# Substitutions in a nanobody against a CHC2-type zinc finger domain-containing protein

The target is a zinc finger CHC2-type domain-containing protein from Alphaproteobacteria, possibly a single domain of it: MRKKYSYKKDIFQKGRAILERNHSSILPRILPGGKVIGNEYVATNPNRADKHLGSFKFNLRTGKWCEFAEGIGGNDIISFYAYLSRKSQKEALLELLDIIGERI

The starting binder is a 118-residue nanobody (VHH): QVQLQESGGGLVQAGGSLRLSCAASAALSNIDIVGWYRQAPGKERAAAAAAFSSGGTDAADSVKGRFTISRDNAKNTVYLQMNSLKPEDTAVYYCAALTMPGGVGLYWGQGTQVTVSS

Here is the predicted structure of the unmutated complex.
């Protein structure tokens, strides 16, 4: 029996494509106080109680992100915002689209 | 996949120094973040120092000014120079690598024991 893979893939794939054109405008709004170093937005992780190496690195070109102190990361802005906001990936997608005035 | 091998741990008196090494199986330019975590007895594992592929380094407040991370691209090796060691630095030190090309992967070494006697 073949494994079944069921995704809402086209909504996330479509949303990610729209959001990718807007990383530079979104990042300061969802995570203020960061700075751009090369192609990366670097900012303190607000979800940490302490500040041990607590900087996010978000690549503005690719959308890949990580935070070394917690040992976490992700491949797109949707997963980044889901982590920051403590919301589901779908909720994060819809809110991000609303931030930039887009609908899918 | 990244394999990591730590070395350089041991027993040292307070105020002393040690240098840890971490040999990586992949070129350091292909690793987005490489660094060190430590786990003291009865404590959660915590990040101690990191080196970023974009350049630059960072360290936890508890070790800042005492620990210096560096890398040797020719040897594919990351070093942690630990100076002014204190008994609270006693821990297992783990080398870790975080890669983002093609997906986020977190890889760990086996750990090396550092014991600081008073």

The site comprises target strand residues I37, E40, V42, F56, K57, N59, K64–E67 and G71–G74, and loop residues D50, H52–S55, F68–E70 and N75. Numbering is sequential along each chain rather than by an antibody scheme, and residues belong to the binder unless marked as the target's. All structures and outcomes are computed predictions, untested by experiment.

## Trial 1: G35K, F52E, V104P

The starting design is the initial running best; it has no reliable pose, so its contacts are unknown. When G35K (CDR1), F52E (CDR2) and V104P (CDR3) are introduced, predicted binding declines. The variant also lacks a reliable pose, leaving the cause open.

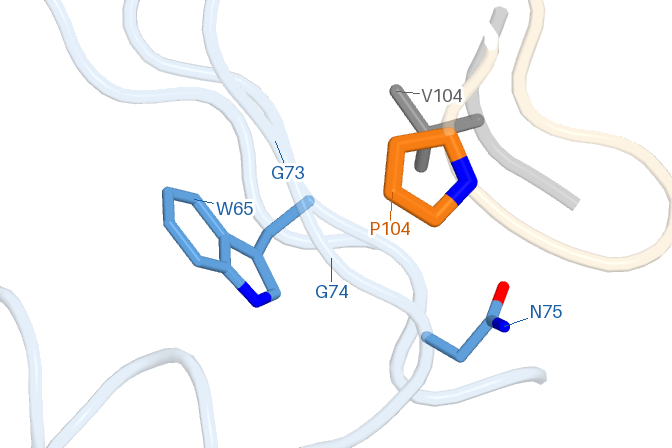
V104P with target W65, G73, G74 and N75, showing the old side chain in gray, the new in orange and target residues in blue. Here and below, any dashes link polar atoms that lie close in one sampled model; the text goes by what most predictions agree on, which may be fewer bonds.

## Trial 2: A50R, G103D, L106F

A50R adds a long cation to CDR2, while G103D and L106F add an acid and a ring to CDR3. Computed against the running best, the outcome is negative for binding. No dependable interface emerges to explain it.

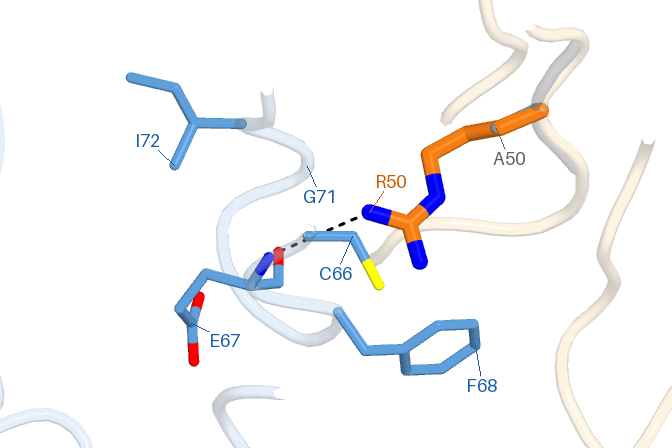
A50R with target C66, E67 and F68, the old binder overlaid on the new pose.

## Trial 3: D58N, A59D, L106Q

D58N and A59D move a negative charge one position along CDR2, and L106Q makes a CDR3 side chain polar. The prediction for this set is a setback. The binder's placement remains uncertain.

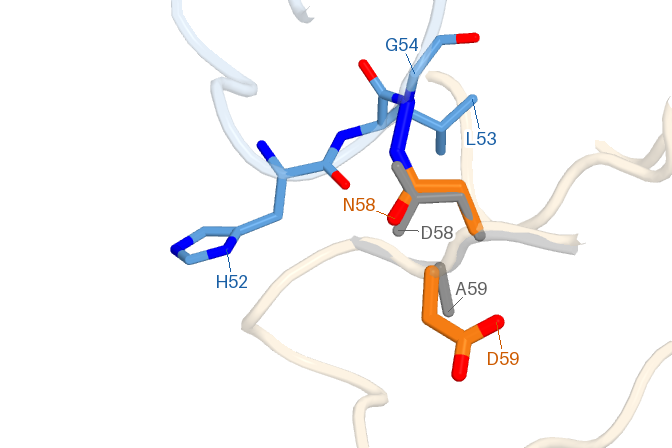
D58N and A59D with target H52, L53 and G54, the old binder overlaid on the new pose.

## Trial 4: L98I, G103N

When L98I and G103N are introduced into CDR3, predicted binding holds steady. Contacts can now be assigned: I98 rests against target C66 and F68, and N103 hydrogen-bonds to target N75. These chemically sensible pairings bring no net advantage, and neither substitution is kept.

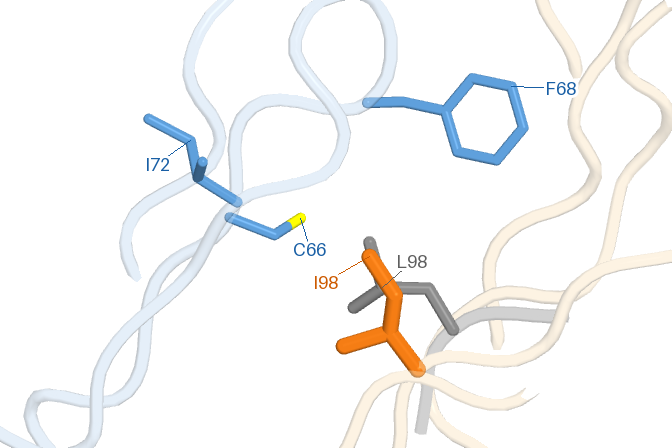
L98I with target C66, F68 and I72.

## Trial 5: G35R, L106K

G35R and L106K add positive charge to CDR1 and CDR3. Relative to the running best, the computed effect on binding is negative. Without a trustworthy pose, the effects of charge and bulk cannot be separated.

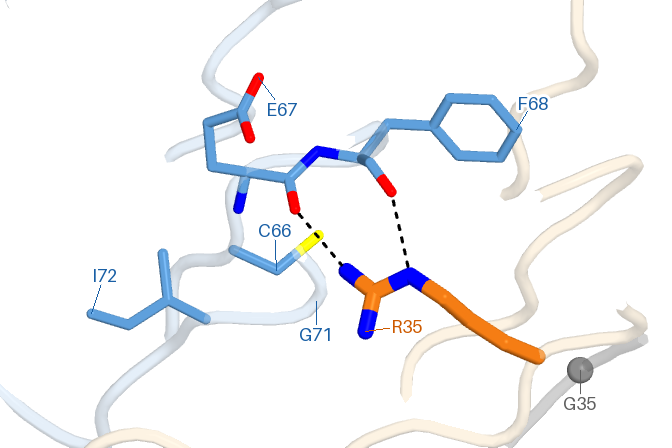
G35R with target C66, E67 and F68, the old binder overlaid on the new pose.

## Trial 6: G35R, G103H

G35R is now paired with G103H in CDR3. The modelled result is a setback, again with no settled pose. Every variant with a long cation at position 35 fares worse, suggesting a poor fit there, although none changes that position alone.

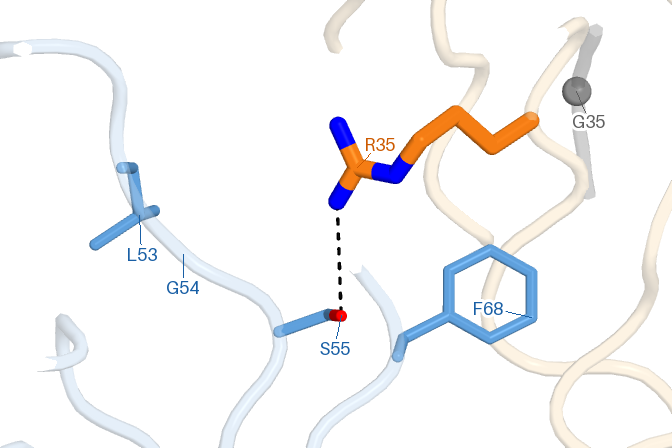
G35R with target L53, S55 and F68, the old binder overlaid on the new pose.

## Trial 7: F52L, S54G, L106F

F52L and S54G shrink CDR2 side chains, and L106F enlarges one in CDR3. When they are introduced, predicted binding stays about level. Since neither design is reliably placed, this says little about what the interface tolerates.

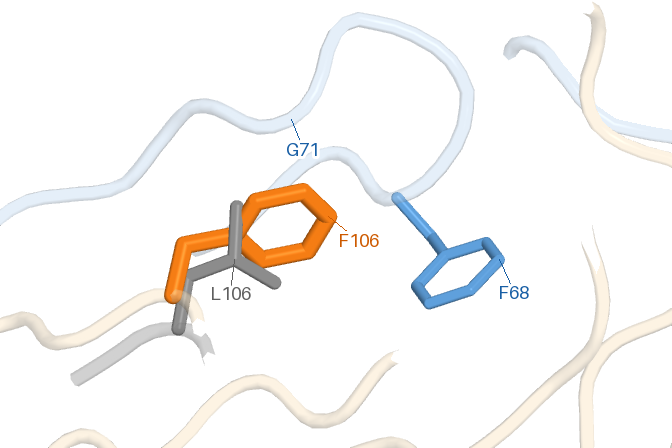
L106F with target F68 and G71.

## Trial 8: M100V, L106I

M100V and L106I put β-branched hydrophobic residues into CDR3. Computed against the running best, the outcome is flat for binding. The pose is still unresolved, and the starting design is retained.

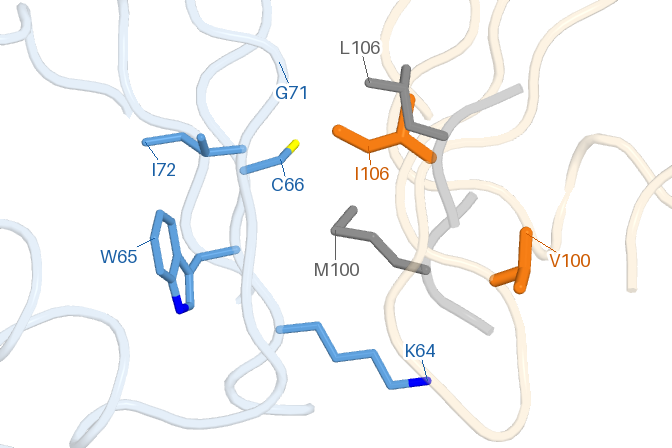
M100V and L106I with target K64, W65, C66, G71 and I72.

## Trial 9: S53D, D58E

S53D adds an acid to CDR2 and D58E lengthens an existing one; neither old residue has assignable contacts. The prediction for this pair is a large improvement, and the variant becomes the running best.

In the now well-defined pose, D53 forms a salt bridge with target K57, despite lying near the like-charged target E40. E58 lies against target L53 and S55, hydrogen-bonding to the backbone of target G54 and S55 and to the S55 side chain. Glutamate's extra methylene plausibly lets it reach this loop while D53 secures the lysine, but the credit cannot be divided between them.

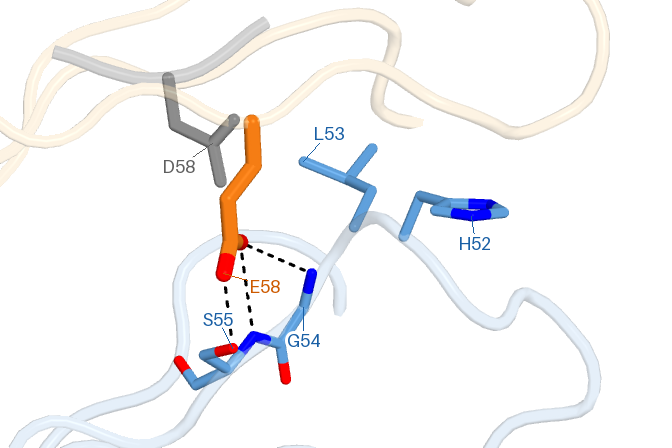
D58E with target H52, L53, G54 and S55.

## Trial 10: D32E, L106E

D32E lengthens a CDR1 acid that pairs with target K57 near target E40, and L106E replaces a leucine that grazes target G71. When both enter the running best, predicted binding declines sharply. The defined pose is lost. The longer acid may misalign the salt bridge, or position 106 may need a nonpolar residue.

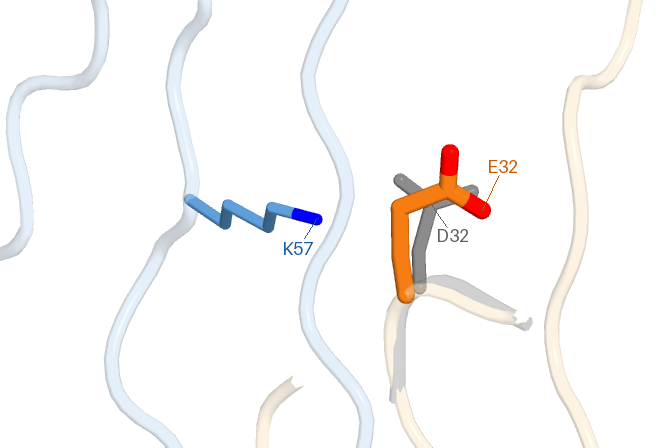
D32E with target K57, the variant overlaid on the earlier design's pose.

## Trial 11: V34I, E58D, P101A

V34I enlarges a residue that brushes target F68, E58D shortens the acid holding target L53–S55, and P101A removes a proline with no persistent contact. Against the running best, the computed outcome is negative for binding.

I34 still only brushes target F68, and A101 makes no lasting contact. D58 keeps contact with target L53 and a hydrogen bond to target S55, but bonds to the target backbone at L53 instead of G54 and S55. This supports a need for glutamate's reach, although losing proline's rigidity may also matter.

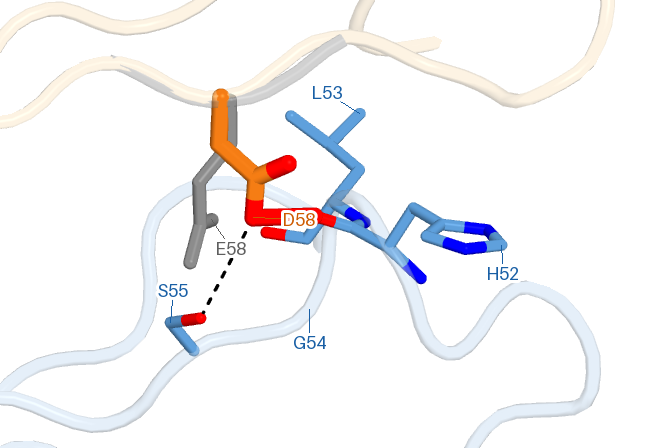
E58D with target H52, L53, G54 and S55.

## Trial 12: G103D, L106W

G103D replaces a glycine with no stable target contact, and L106W enlarges the leucine at the edge of target G71. The predicted result is a large setback. W106 lies against target F68 and G71, while D103 finds no steady partner. These contacts do not explain the loss, though the bulky indole might distort CDR3.

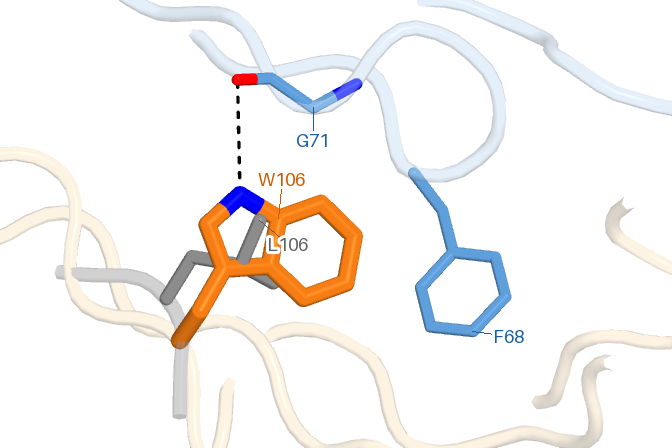
L106W with target F68 and G71.

## Trial 13: T99V, L106W

T99V removes a hydroxyl from a residue with no lasting target contact, and L106W again replaces the leucine beside target G71. When they are introduced, predicted binding falls steeply. The binder can no longer be placed reliably. Tryptophan is common to this trial and the previous one, making it the likelier cause.

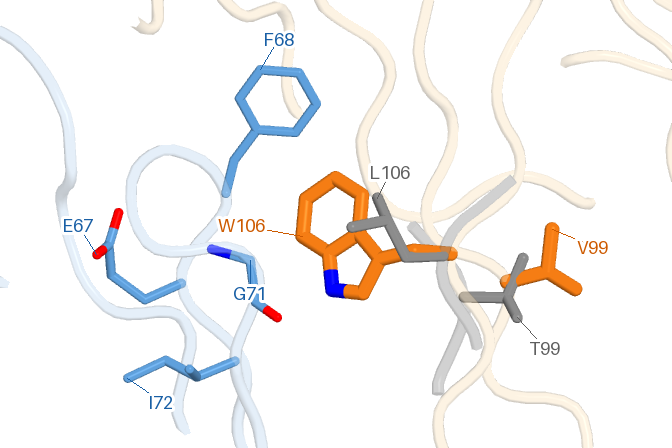
L106W and T99V with target E67, F68, G71 and I72, the variant overlaid on the earlier design's pose.

## Trial 14: D53Y, L106I

D53Y replaces an acid paired with target K57, and L106I reshapes the side chain skimming target G71. Computed against the running best, the outcome is strongly negative for binding. No dependable pose remains. Loss of the salt bridge is a plausible reason, though isoleucine may contribute.

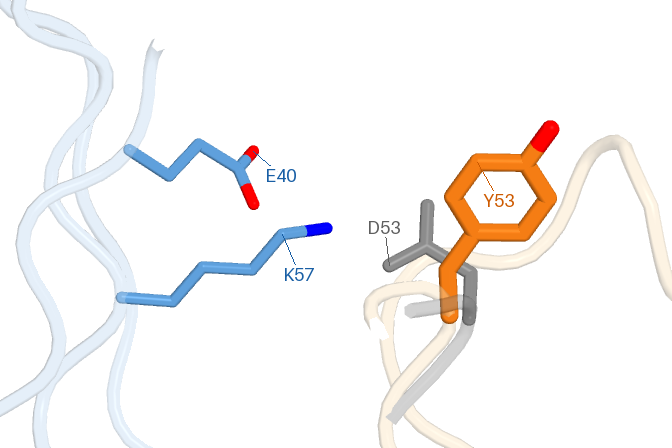
D53Y with target E40 and K57, the variant overlaid on the earlier design's pose.

## Trial 15: A50W, E58L

A50W enlarges an alanine lying against target F68, and E58L replaces the acid bonded to target G54 and S55. The prediction is a major setback. The pose becomes uncertain. A leucine side chain cannot make those hydrogen bonds, and tryptophan may fill the space that target F68 needs; either could account for the result.

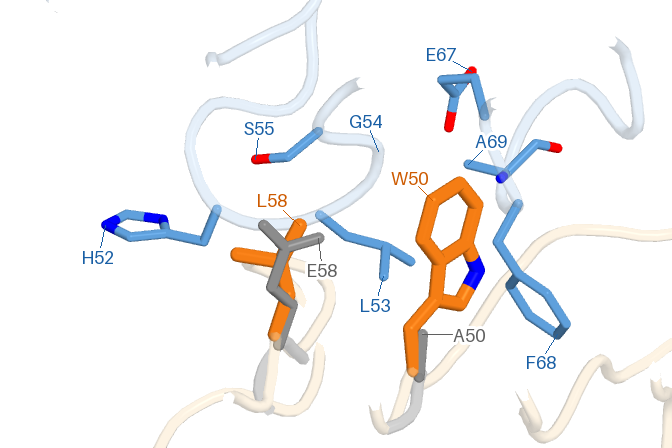
E58L and A50W with target L53, G54, S55 and F68, the variant overlaid on the earlier design's pose.

## Trial 16: D32Q, F52T, M100E

D32Q, F52T and M100E all alter neighbors of target K57: D32 pairs with its charge, F52 rests against it, and M100 spans it and target K64, W65 and C66. When they are introduced, predicted binding drops markedly. The variant has no reliable placement, probably because the lysine loses both an ionic partner and its nonpolar surroundings, for which the new glutamate seems not to compensate.

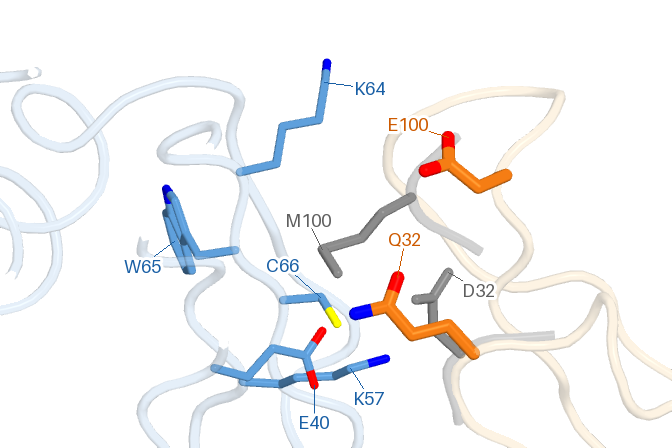
M100E and D32Q with target E40, K57, K64, W65 and C66, the variant overlaid on the earlier design's pose.

## Trial 17: D53V, L98D

D53V removes an acid that bridges to target K57, and L98D replaces a leucine seated on target C66 and F68. Relative to the running best, the computed effect on binding is strongly negative. The pose is unresolved. Burying a carboxylate against a nonpolar patch is likely costly, and the result also fits a preference for aspartate at position 53.

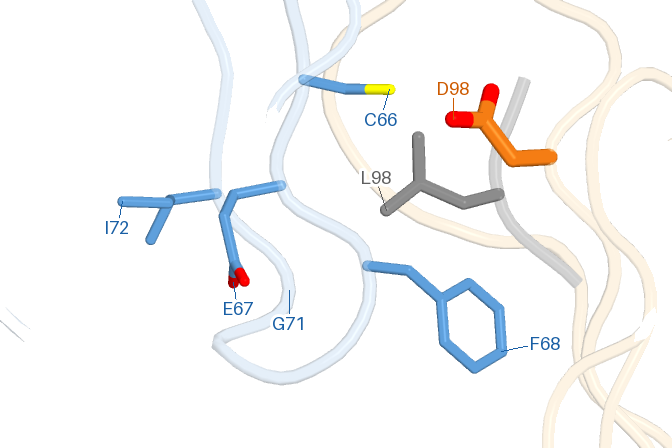
L98D with target C66, E67, F68, G71 and I72.

## Trial 18: G56I, T99V, G103D

G56I in CDR2 and T99V and G103D in CDR3 all change residues without persistent target contacts. The prediction for this set is an improvement, and all three are carried forward.

I56 nestles against target I37 and V42, V99 has no steady partner, and D103 lightly touches target G73 and N75. Elsewhere, D32 gains packing against target K57, and framework Y37 and A47 gain it against target A69 and L53, respectively. The hydrophobic contact of I56 is a plausible source of the gain, but it is not isolated. The tolerance of T99V and G103D here further implicates L106W in trials 12 and 13.

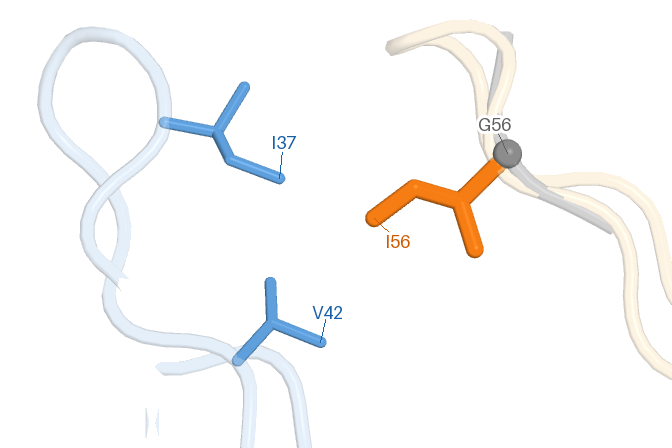
G56I with target I37 and V42.

## Final design: S53D, G56I, D58E, T99V, G103D

The overall best design, from trial 18, has a confidently modelled interface and far better predicted binding than the start: QVQLQESGGGLVQAGGSLRLSCAASAALSNIDIVGWYRQAPGKERAAAAAAFDSGITEAADSVKGRFTISRDNAKNTVYLQMNSLKPEDTAVYYCAALVMPGDVGLYWGQGTQVTVSS

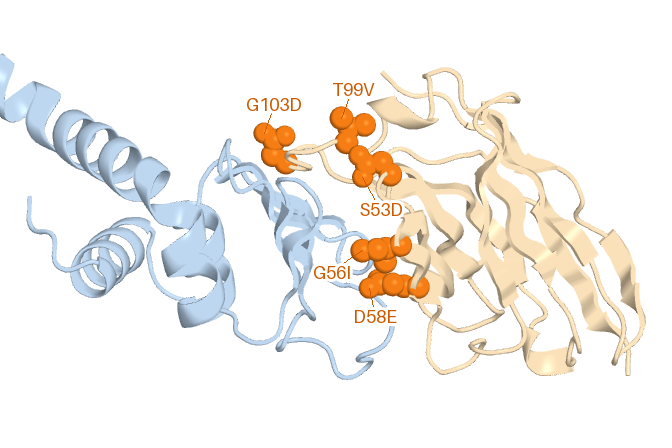
The final complex, with the target in pale blue, the binder in pale orange and side chains that differ from the start as orange spheres.

## What the target wants from a binder

The predictions favor acids at precise positions: aspartates at 32 and 53 facing target K57, and glutamate at 58 reaching the target G54–S55 backbone. F52 and M100 supply nonpolar surface around the same lysine.

They also favor a hydrophobic cradle for target F68, formed by I33, Y37, A47, A50, A96, L98 and L106, and an aliphatic residue at 56 for target I37 and V42. In the final model, framework D61 and K64 hydrogen-bond to target H52, and the P101 backbone to that of target G74.

The predictions disfavor variants that remove the acid at 53 or 58, change the acid's length at 32 or 58, put bulky residues at 35 or 50, place charge at 98, 100 or 106, or introduce tryptophan at 106. Because every trial combines substitutions, each of these single-position preferences remains an inference.